Researcher: The target is a universal stress protein from a Cyclobacteriaceae bacterium. Its sequence is: MKIMIASDLSENSLLMIEEGVKLARQLNGAVWIIHVVDNTSQYSNLAPGLPKVWNWEEIEQYAIEFLTRETQKYGDVDKEVMVRIGDPKKEIIEQATKLDISYLIIGTHGNTGLSHWVMGSNAEYLIRHATVPVIVVPYKKEAH

The starting 64-residue minibinder is: MAILDVRDREGRYVPLHFPVPDDEAPLYVIPFRPPKSPEENRRRIERSRRVGELLYEIIQETRR

Predicted starting complex, target first:
């Protein structure tokens, strides 16, 4: 039994990781935590004269360190952290297939505060093209 | 619990609601693959339903 959890490094995705780890414990399964550094929007949306904001490898390293730190408390579960650079929806499907994932867990209502990116388009793509079962988990509603 | 089959029995795409129609329940999607064994497909659906029920209980406890 292999459970993959897609993380966008948000607090809601960390909560989803905790929930996915608890599920894996009950199923005696292993956990893969995947984050994809999206390199498509900056290249496809760059206008002449706009500076690049980030080095992709630096963002990748930050994500590795962040997820490793935030998940080290789950030492009782067989888990792996994976960070890829590319198109999130395509990388997630490719890795889920390669790893023979039993269940792919993704969140809804991703953080849209910094860009026009719509979480629904990636979720819709994953649902349409995934070769593995997909569980779409609602993000926690914000409280006061 | 909201569980959706992405395609109906005629193989047509079933539109999904976004955001999730039930704020508190996970949404299940089981990919359609032709040709399919009815027995294999039913077994996958049953297992997925059971996993979804476990996850829903976990979410309710974790987010209390």
């Amino acid at each position: 039994m292999k459970i993959m959890i897609a993380s966008d490094l948000s607090e809601n995705s960390l909560l989803m990781i905790e929930e996915g780890v608890k599920l894996a414990r009950q199923l005696n399964g292993a956990v893969w935590i995947i984050h994809v550094v999206d390199n498509t929007s900056q290249y496809s949306n760059l206008a002449p004269g706009l500076p690049k904001v980030w080095n992709w490898e630096e963002i990748e390293q930050y994500a590795i360190e962040f997820l490793t730190r935030e998940t080290q408390k789950y030492g009782d579960v067989d888990k792996e952290v994976m960070v890829r650079i590319g198109d999130p929806k395509k990388e997630i499907i490719e890795q889920a297939t390669k790893l023979d994932i039993s269940y792919l867990i993704i969140g809804t209502h991703g953080n849209t505060g910094l860009s026009h990116w719509v979480m629904g388009s990636n979720a819709e793509y994953l649902i349409r093209h995934a070769t593995v079962p997909v569980i779409v988990v609602p993000y926690k509603k914000e409280a006061h | 619990m909201a569980i959706l089959d992405v395609r109906d029995r005629e193989g047509r795409y079933v539109p999904l609601h976004f955001p999730v129609p039930d704020d508190e329940a996970p949404l299940y999607v089981i990919p359609f693959r032709p040709p399919k064994s009815p027995e294999e497909n039913r077994r996958r659906i049953e297992r997925s339903r059971r996993v979804g029920e476990l996850l829903y209980e976990i979410i309710q406890e974790t987010r209390r």

Where does it sit?

Modeller: Its helix lies across target E19, K22, L23 and L27, reaching Y103 and I135, while binder R63 pairs with target E19. Every structure and binding change here is computed, not measured. The best design so far serves as the template for each variant.

Researcher: Suppose V6W/I59N were present. Would the binder be poorer?

Modeller: Yes, predicted to be poorer. Binder I59 rests against target E19, and binder V6 grazes target I127. The variant has no reliable placement, so the contacts cannot say which substitution matters.

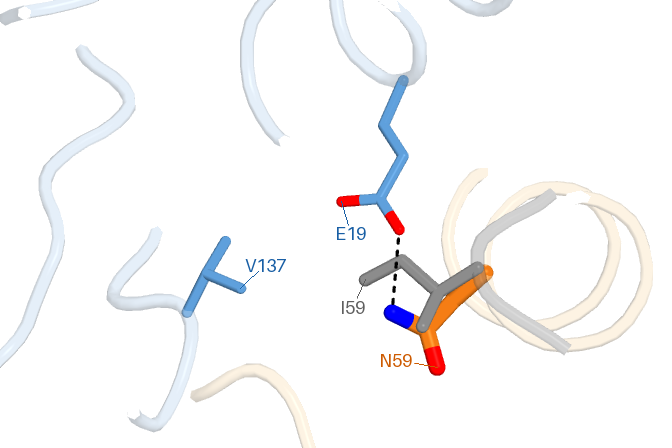
I59N near target E19 and V137, with the old side chain gray, the new one orange and target residues blue. The close-ups each come from a single predicted structure, whose polar contacts are dashed; the text goes by what most predictions agree on, which may be fewer bonds.

Researcher: Is D23M/E24Q/T62R an improvement over the template?

Modeller: No, a predicted step backward. Binder M23 and Q24 reach target P138. Binder R62 trades threonine's contact with target E19 for L15 and a salt bridge to E18, but sits near the positive target K22. That repulsion may outweigh the gains.

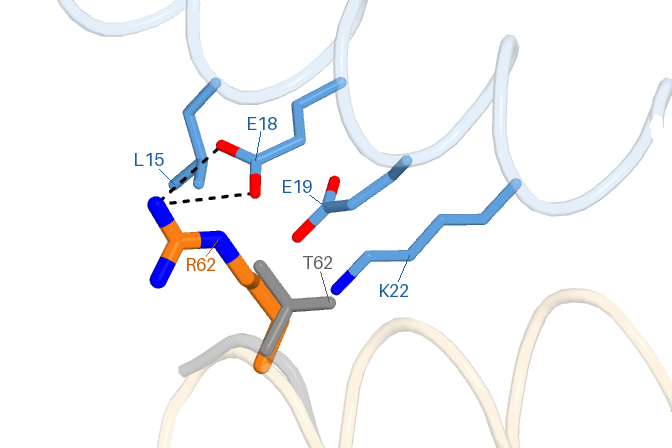
T62R with target L15, E18, E19 and K22.

Researcher: Is the interaction likely to be reinforced by D23Y/L54E?

Modeller: No, likely undermined severely, with no dependable pose. Binder D23 only skims the target, but L54 lies on target L23 and L27. A charge against those leucines is the more plausible cause.

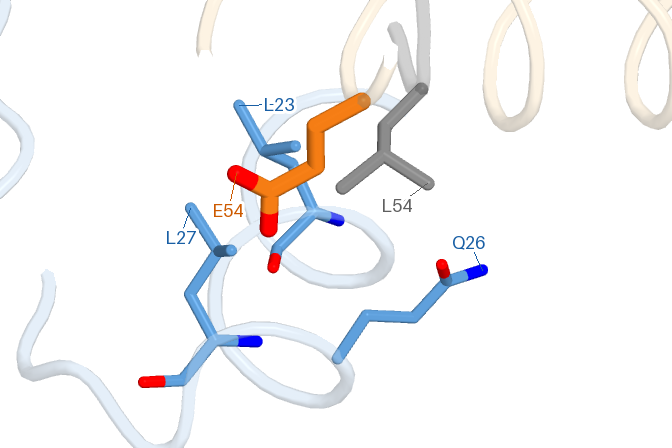
L54E, laid onto the earlier pose, with target L23, Q26 and L27.

Researcher: If we introduced Y13L/D23S, should we expect improvement?

Modeller: No, expect no meaningful change. Neither residue at binder position 13 holds a steady contact, and S23, like the aspartate, only brushes target P138. Both seem peripheral in this pose, and the template stays.

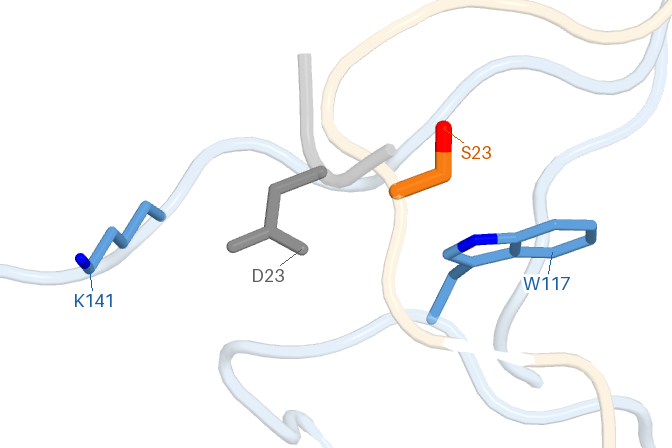
D23S with target W117 and K141.

Researcher: After P26H/V29E, does binding go down?

Modeller: Yes, predicted binding drops sharply, and the pose becomes uncertain. Binder P26 lightly touches target V136 and P138, and binder V29 target V134. Glutamate may be ill suited to that nonpolar strand, though histidine could contribute.

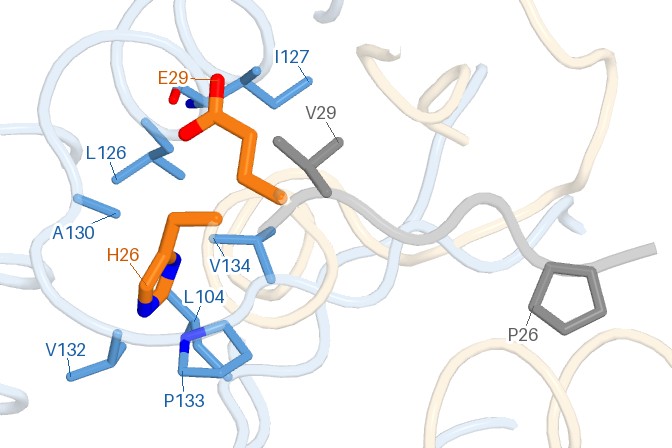
V29E and P26H, laid onto the earlier pose, with target I127, V132, P133 and V134.

Researcher: Would F18A/Y28N/I58V make a poorer binder?

Modeller: Yes, much poorer in the prediction, with no trustworthy placement. Binder I58 spans target E19, K22 and L23, and valine offers less surface. Binder F18 and Y28 have little or no target contact, but losing two aromatics might weaken the binder's fold.

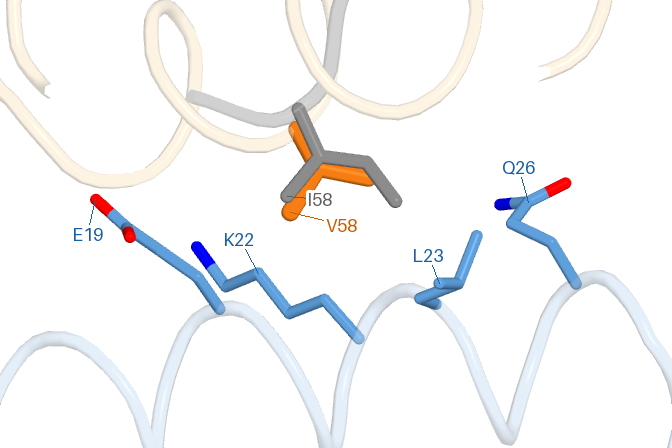
I58V with target E19, K22, L23 and Q26.

Researcher: Does E24D/R63K improve on the template?

Modeller: No, it is computed to fall behind. Binder R63 touches target L15 and K140, forms a salt bridge with E19 and hydrogen-bonds to the P138 backbone. Lysine keeps none of this steadily, suggesting that charge alone cannot replace arginine's branched tip. Binder D24 gains target K140, apparently too little compensation.

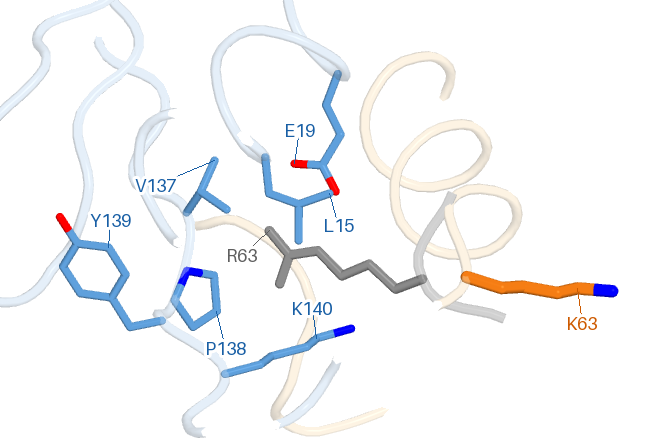
R63K with target L15, E19, P138 and K140.

Researcher: Is R12E/Y28L likely to reinforce the interaction?

Modeller: Yes, likely reinforced, and it becomes the template. The substituted residues explain little: binder position 12 still has no steady contact, and L28 grazes target V134 and I135 as tyrosine did. The pose shifts, however, bringing binder L27, P31 and S48 against target W117, P133 and Y103, respectively.

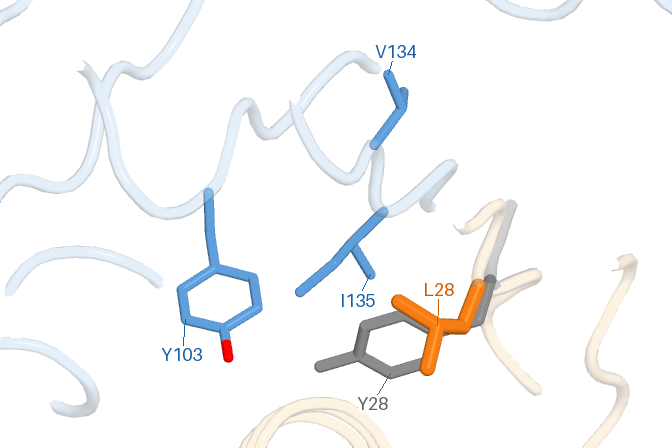
Y28L with target Y103, V134 and I135.

Researcher: Should we expect P31G/I58L to help?

Modeller: No, expect a steep decline. Binder P31 covers target T131, V132 and P133, whereas glycine hardly touches the surface. Binder L58 keeps target K22 and L23 but loses E19. The pose moves, and binder V29 loses its backbone hydrogen bond to target V134, so both strand and helix may suffer.

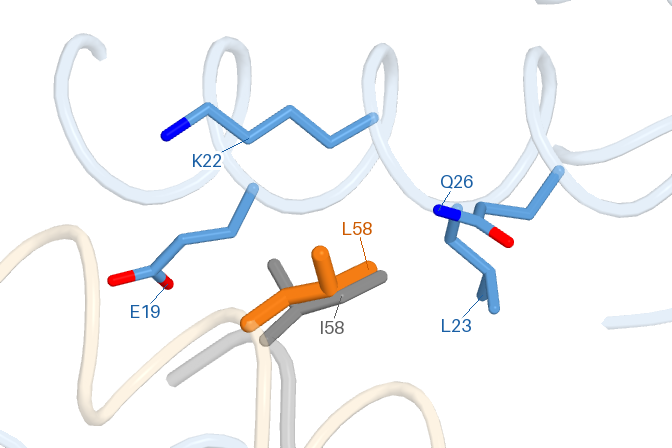
I58L with target E19, K22, L23 and Q26.

Researcher: Does D23V/R63V lower binding?

Modeller: Yes, it is predicted to go down. Two salt bridges disappear: binder D23 with target K141, and binder R63 with target E19. The valines make only glancing contacts and cannot supply arginine's hydrogen bond to target P138.

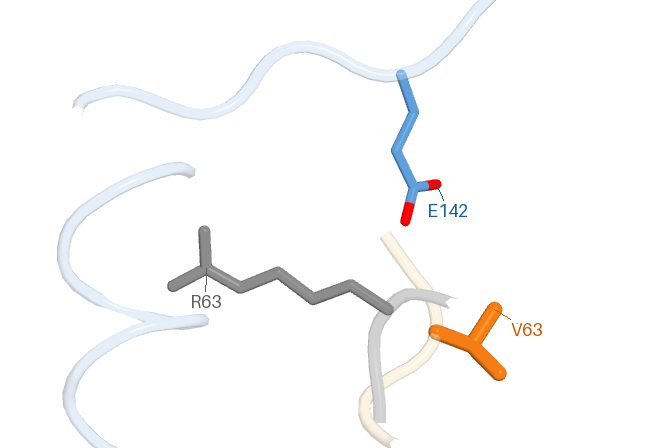
R63V, with the old binder laid onto the new pose, near target E142.

Researcher: Suppose we had D23R/R63Q. A poorer binder?

Modeller: Yes, poorer as modelled. The same two salt bridges go. Binder R23 has the wrong charge for target K141, and Q63, polar but neutral, merely brushes target E19.

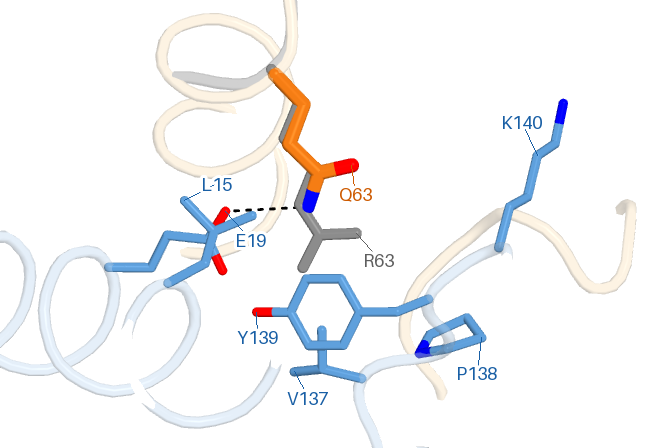
R63Q with target L15, E19, P138 and K140.

Researcher: Is A25S/I58L an improvement?

Modeller: No, a large predicted step backward, without a settled pose. Binder A25 only skims target W117 and P138. Since I58L appears in another heavy loss, isoleucine's shape may matter against the target helix, though the substitution never appears alone.

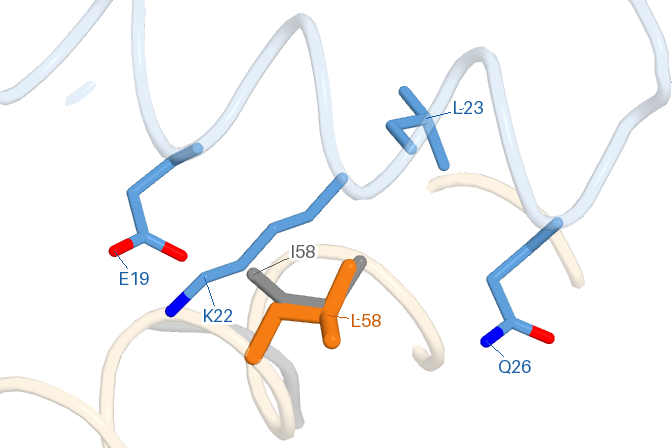
I58L beside target E19, K22, L23 and Q26.

Researcher: Is L28I/P31A likely to strengthen the interaction?

Modeller: Yes, likely strengthened, and both carry forward. Binder A31 leaves proline's patch around target P133, meets I127 and forms a backbone hydrogen bond with V134. Alanine has the backbone NH that proline lacks, which may allow this pairing. The strand appears to slide by two residues: binder V29 replaces binder L27 in bonding to target V136, and binder I30 settles on target Y103 and I135. Binder I28 touches the target only lightly, though isoleucine suits strands.

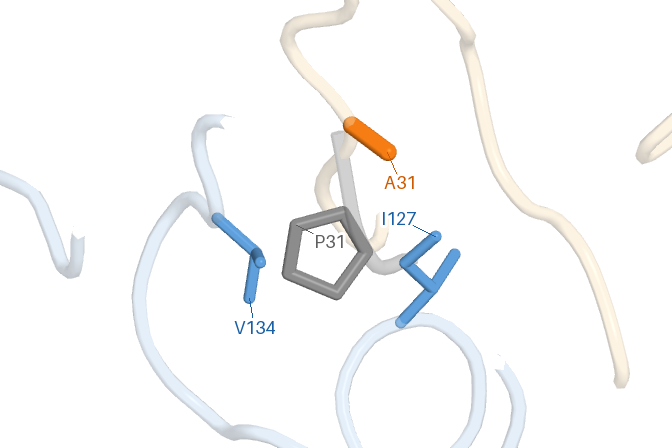
P31A, with the old binder laid onto the new pose, beside target I127 and V134.

Researcher: If we introduced A25G/P26E/F32W, should the binder improve?

Modeller: Yes, improvement is expected, giving a new template. Binder positions 25 and 26 give up faint contacts with target W117, and E26 now lies against target P138. Binder W32 keeps phenylalanine's place on target P133 with a larger ring, and binder E12 gains a salt bridge to target R128. No single substitution can take the credit.

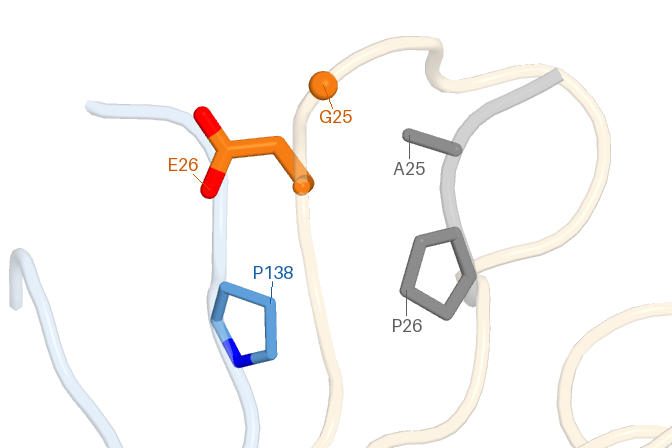
P26E and A25G, with the old binder laid onto the new pose, near target P138.

Researcher: After Y13L/D23Y/A31S, does binding fall?

Modeller: Yes, steeply in the prediction. Binder Y13 and A31 both contact target I127 in this template, and both replacements lose it, although S31 keeps the backbone bond. Binder Y23 finds no steady partner, and binder E12 loses target R128. Y13L was tolerated when tyrosine had no contact, so uncovering target I127 may be the cost here.

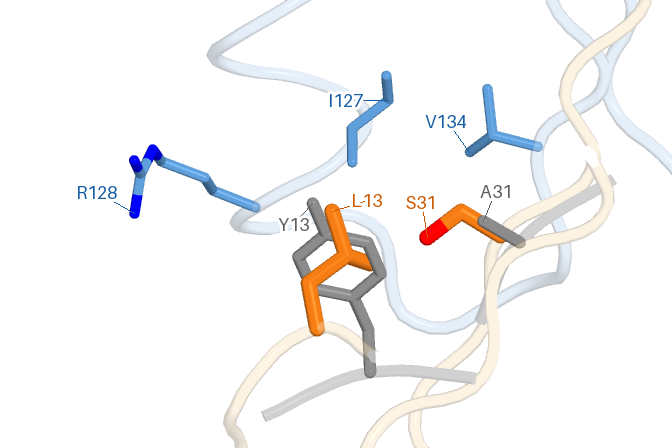
A31S and Y13L with target I127, R128 and V134.

Researcher: Would R33M/L54M leave us with a poorer binder?

Modeller: Yes, one predicted to be far poorer. Binder M54 keeps target L23 and L27 and adds Q26, while position 33 moves from target R128 to P133. The pose shifts, pulling binder I30 off target Y103 and binder W32 off target P133. Disturbing the strand may cost more than the helix gains.

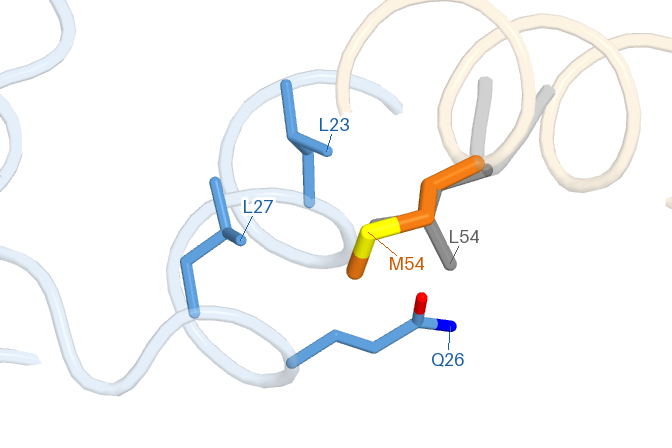
L54M with target L23, Q26 and L27.

Researcher: Is P15I/P34K better than the template?

Modeller: Yes, a predicted improvement, and it takes over as template. Binder I15 sets a nonpolar side chain against target W117, where proline had no steady contact. Position 34 stays clear of the target. Binder E26 gains a salt bridge to target K141, and binder L27 a backbone hydrogen bond to target T112. These apparently outweigh losses that include binder E12's salt bridge and binder Y13's contact with target I127.

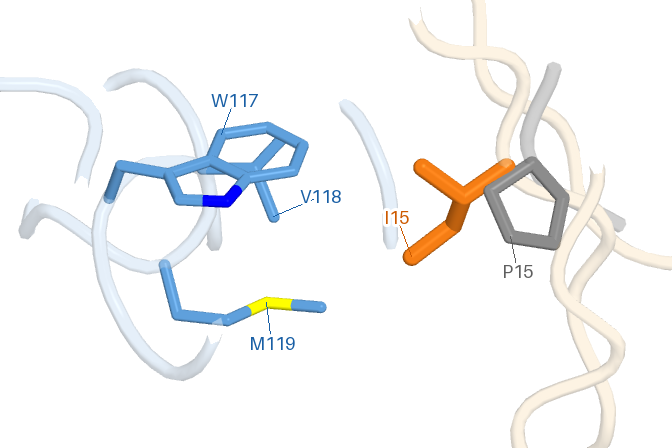
P15I with target W117, V118 and M119.

Researcher: Is the interaction likely to be reinforced by A31E/L54K?

Modeller: No, likely undermined badly. Binder E31 loses target I127 and the backbone bond to V134, meeting P133 instead. Binder K54 retains only target L27, losing L23 and Q26. Both put charges on nonpolar patches, which may explain the shifted pose.

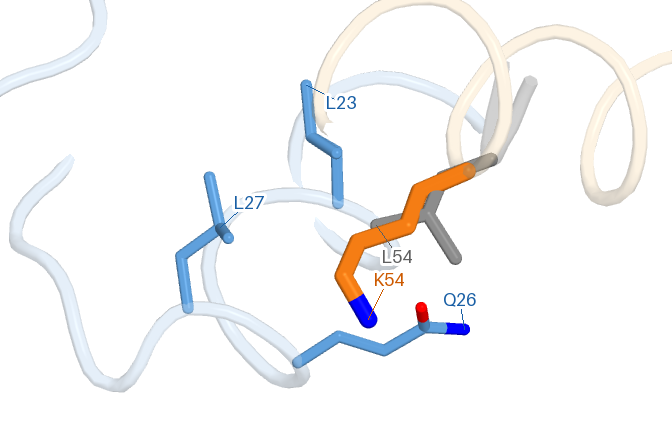
L54K with target L23, Q26 and L27.

Researcher: Should we expect improvement from Y13L/I58W?

Modeller: No, expect a large decline. Binder Y13 now hydrogen-bonds to target R128, and leucine keeps the contact without the bond. The bulky binder W58 reaches target Q26 but loses E19. Salt bridges from binder E10 to target R128 and binder E26 to target K141 also vanish, so the damage seems widespread.

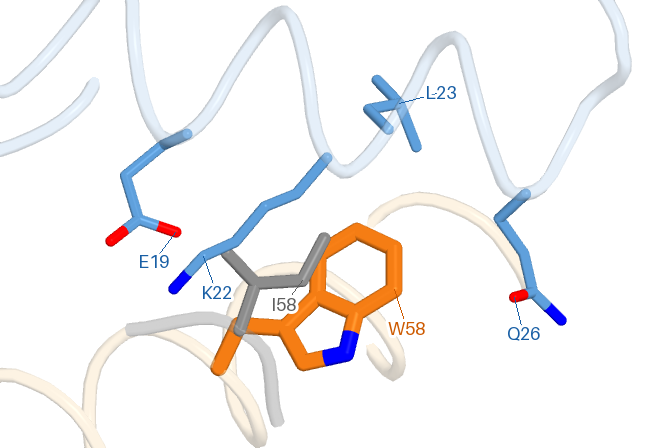
I58W with target E19, K22, L23 and Q26.

Researcher: Which design is best overall?

Modeller: The one combining R12E/P15I/A25G/P26E/Y28I/P31A/F32W/P34K. It is predicted to bind far better than the start, with a confidently modelled interface: MAILDVRDREGEYVILHFPVPDDEGELIVIAWRKPKSPEENRRRIERSRRVGELLYEIIQETRR

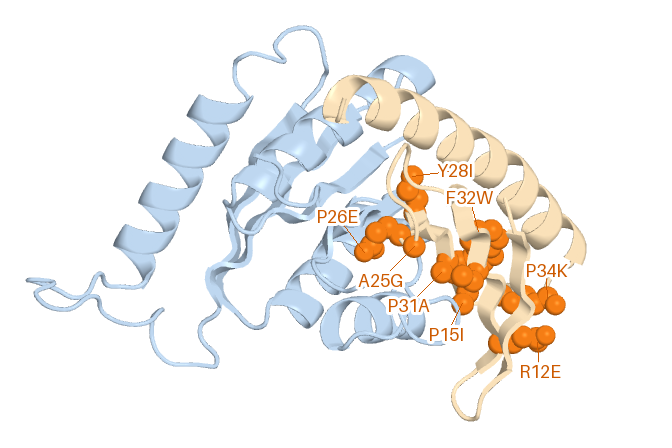
The final complex, with the target pale blue, the binder pale orange and side chains that differ from the start as orange spheres.

Researcher: What does this target want from a binder?

Modeller: The predictions favor a helix and a paired strand, though substitutions always come in groups, so individual preferences are inferences. On the binder's helix, they favor nonpolar V51, L54 and I58 over target L23 and its neighbors, T62 hydrogen-bonding to target E19, and arginine at 63 linking target E19 to the P138 backbone.

On the binder's strand, they favor V29 and a small, nonpolar A31 pairing with target V136 and V134, I30 on target Y103 and I135, and an aromatic at 32 on target P133. Around these, binder I15 covers target W117, binder E26 pairs with target K141, and binder D8, E10 and Y13 engage target R128.

The predictions argue against charges at binder positions 29, 31 and 54, against glycine or serine at 31, and against replacing L54, I58 or R63, even with close relatives.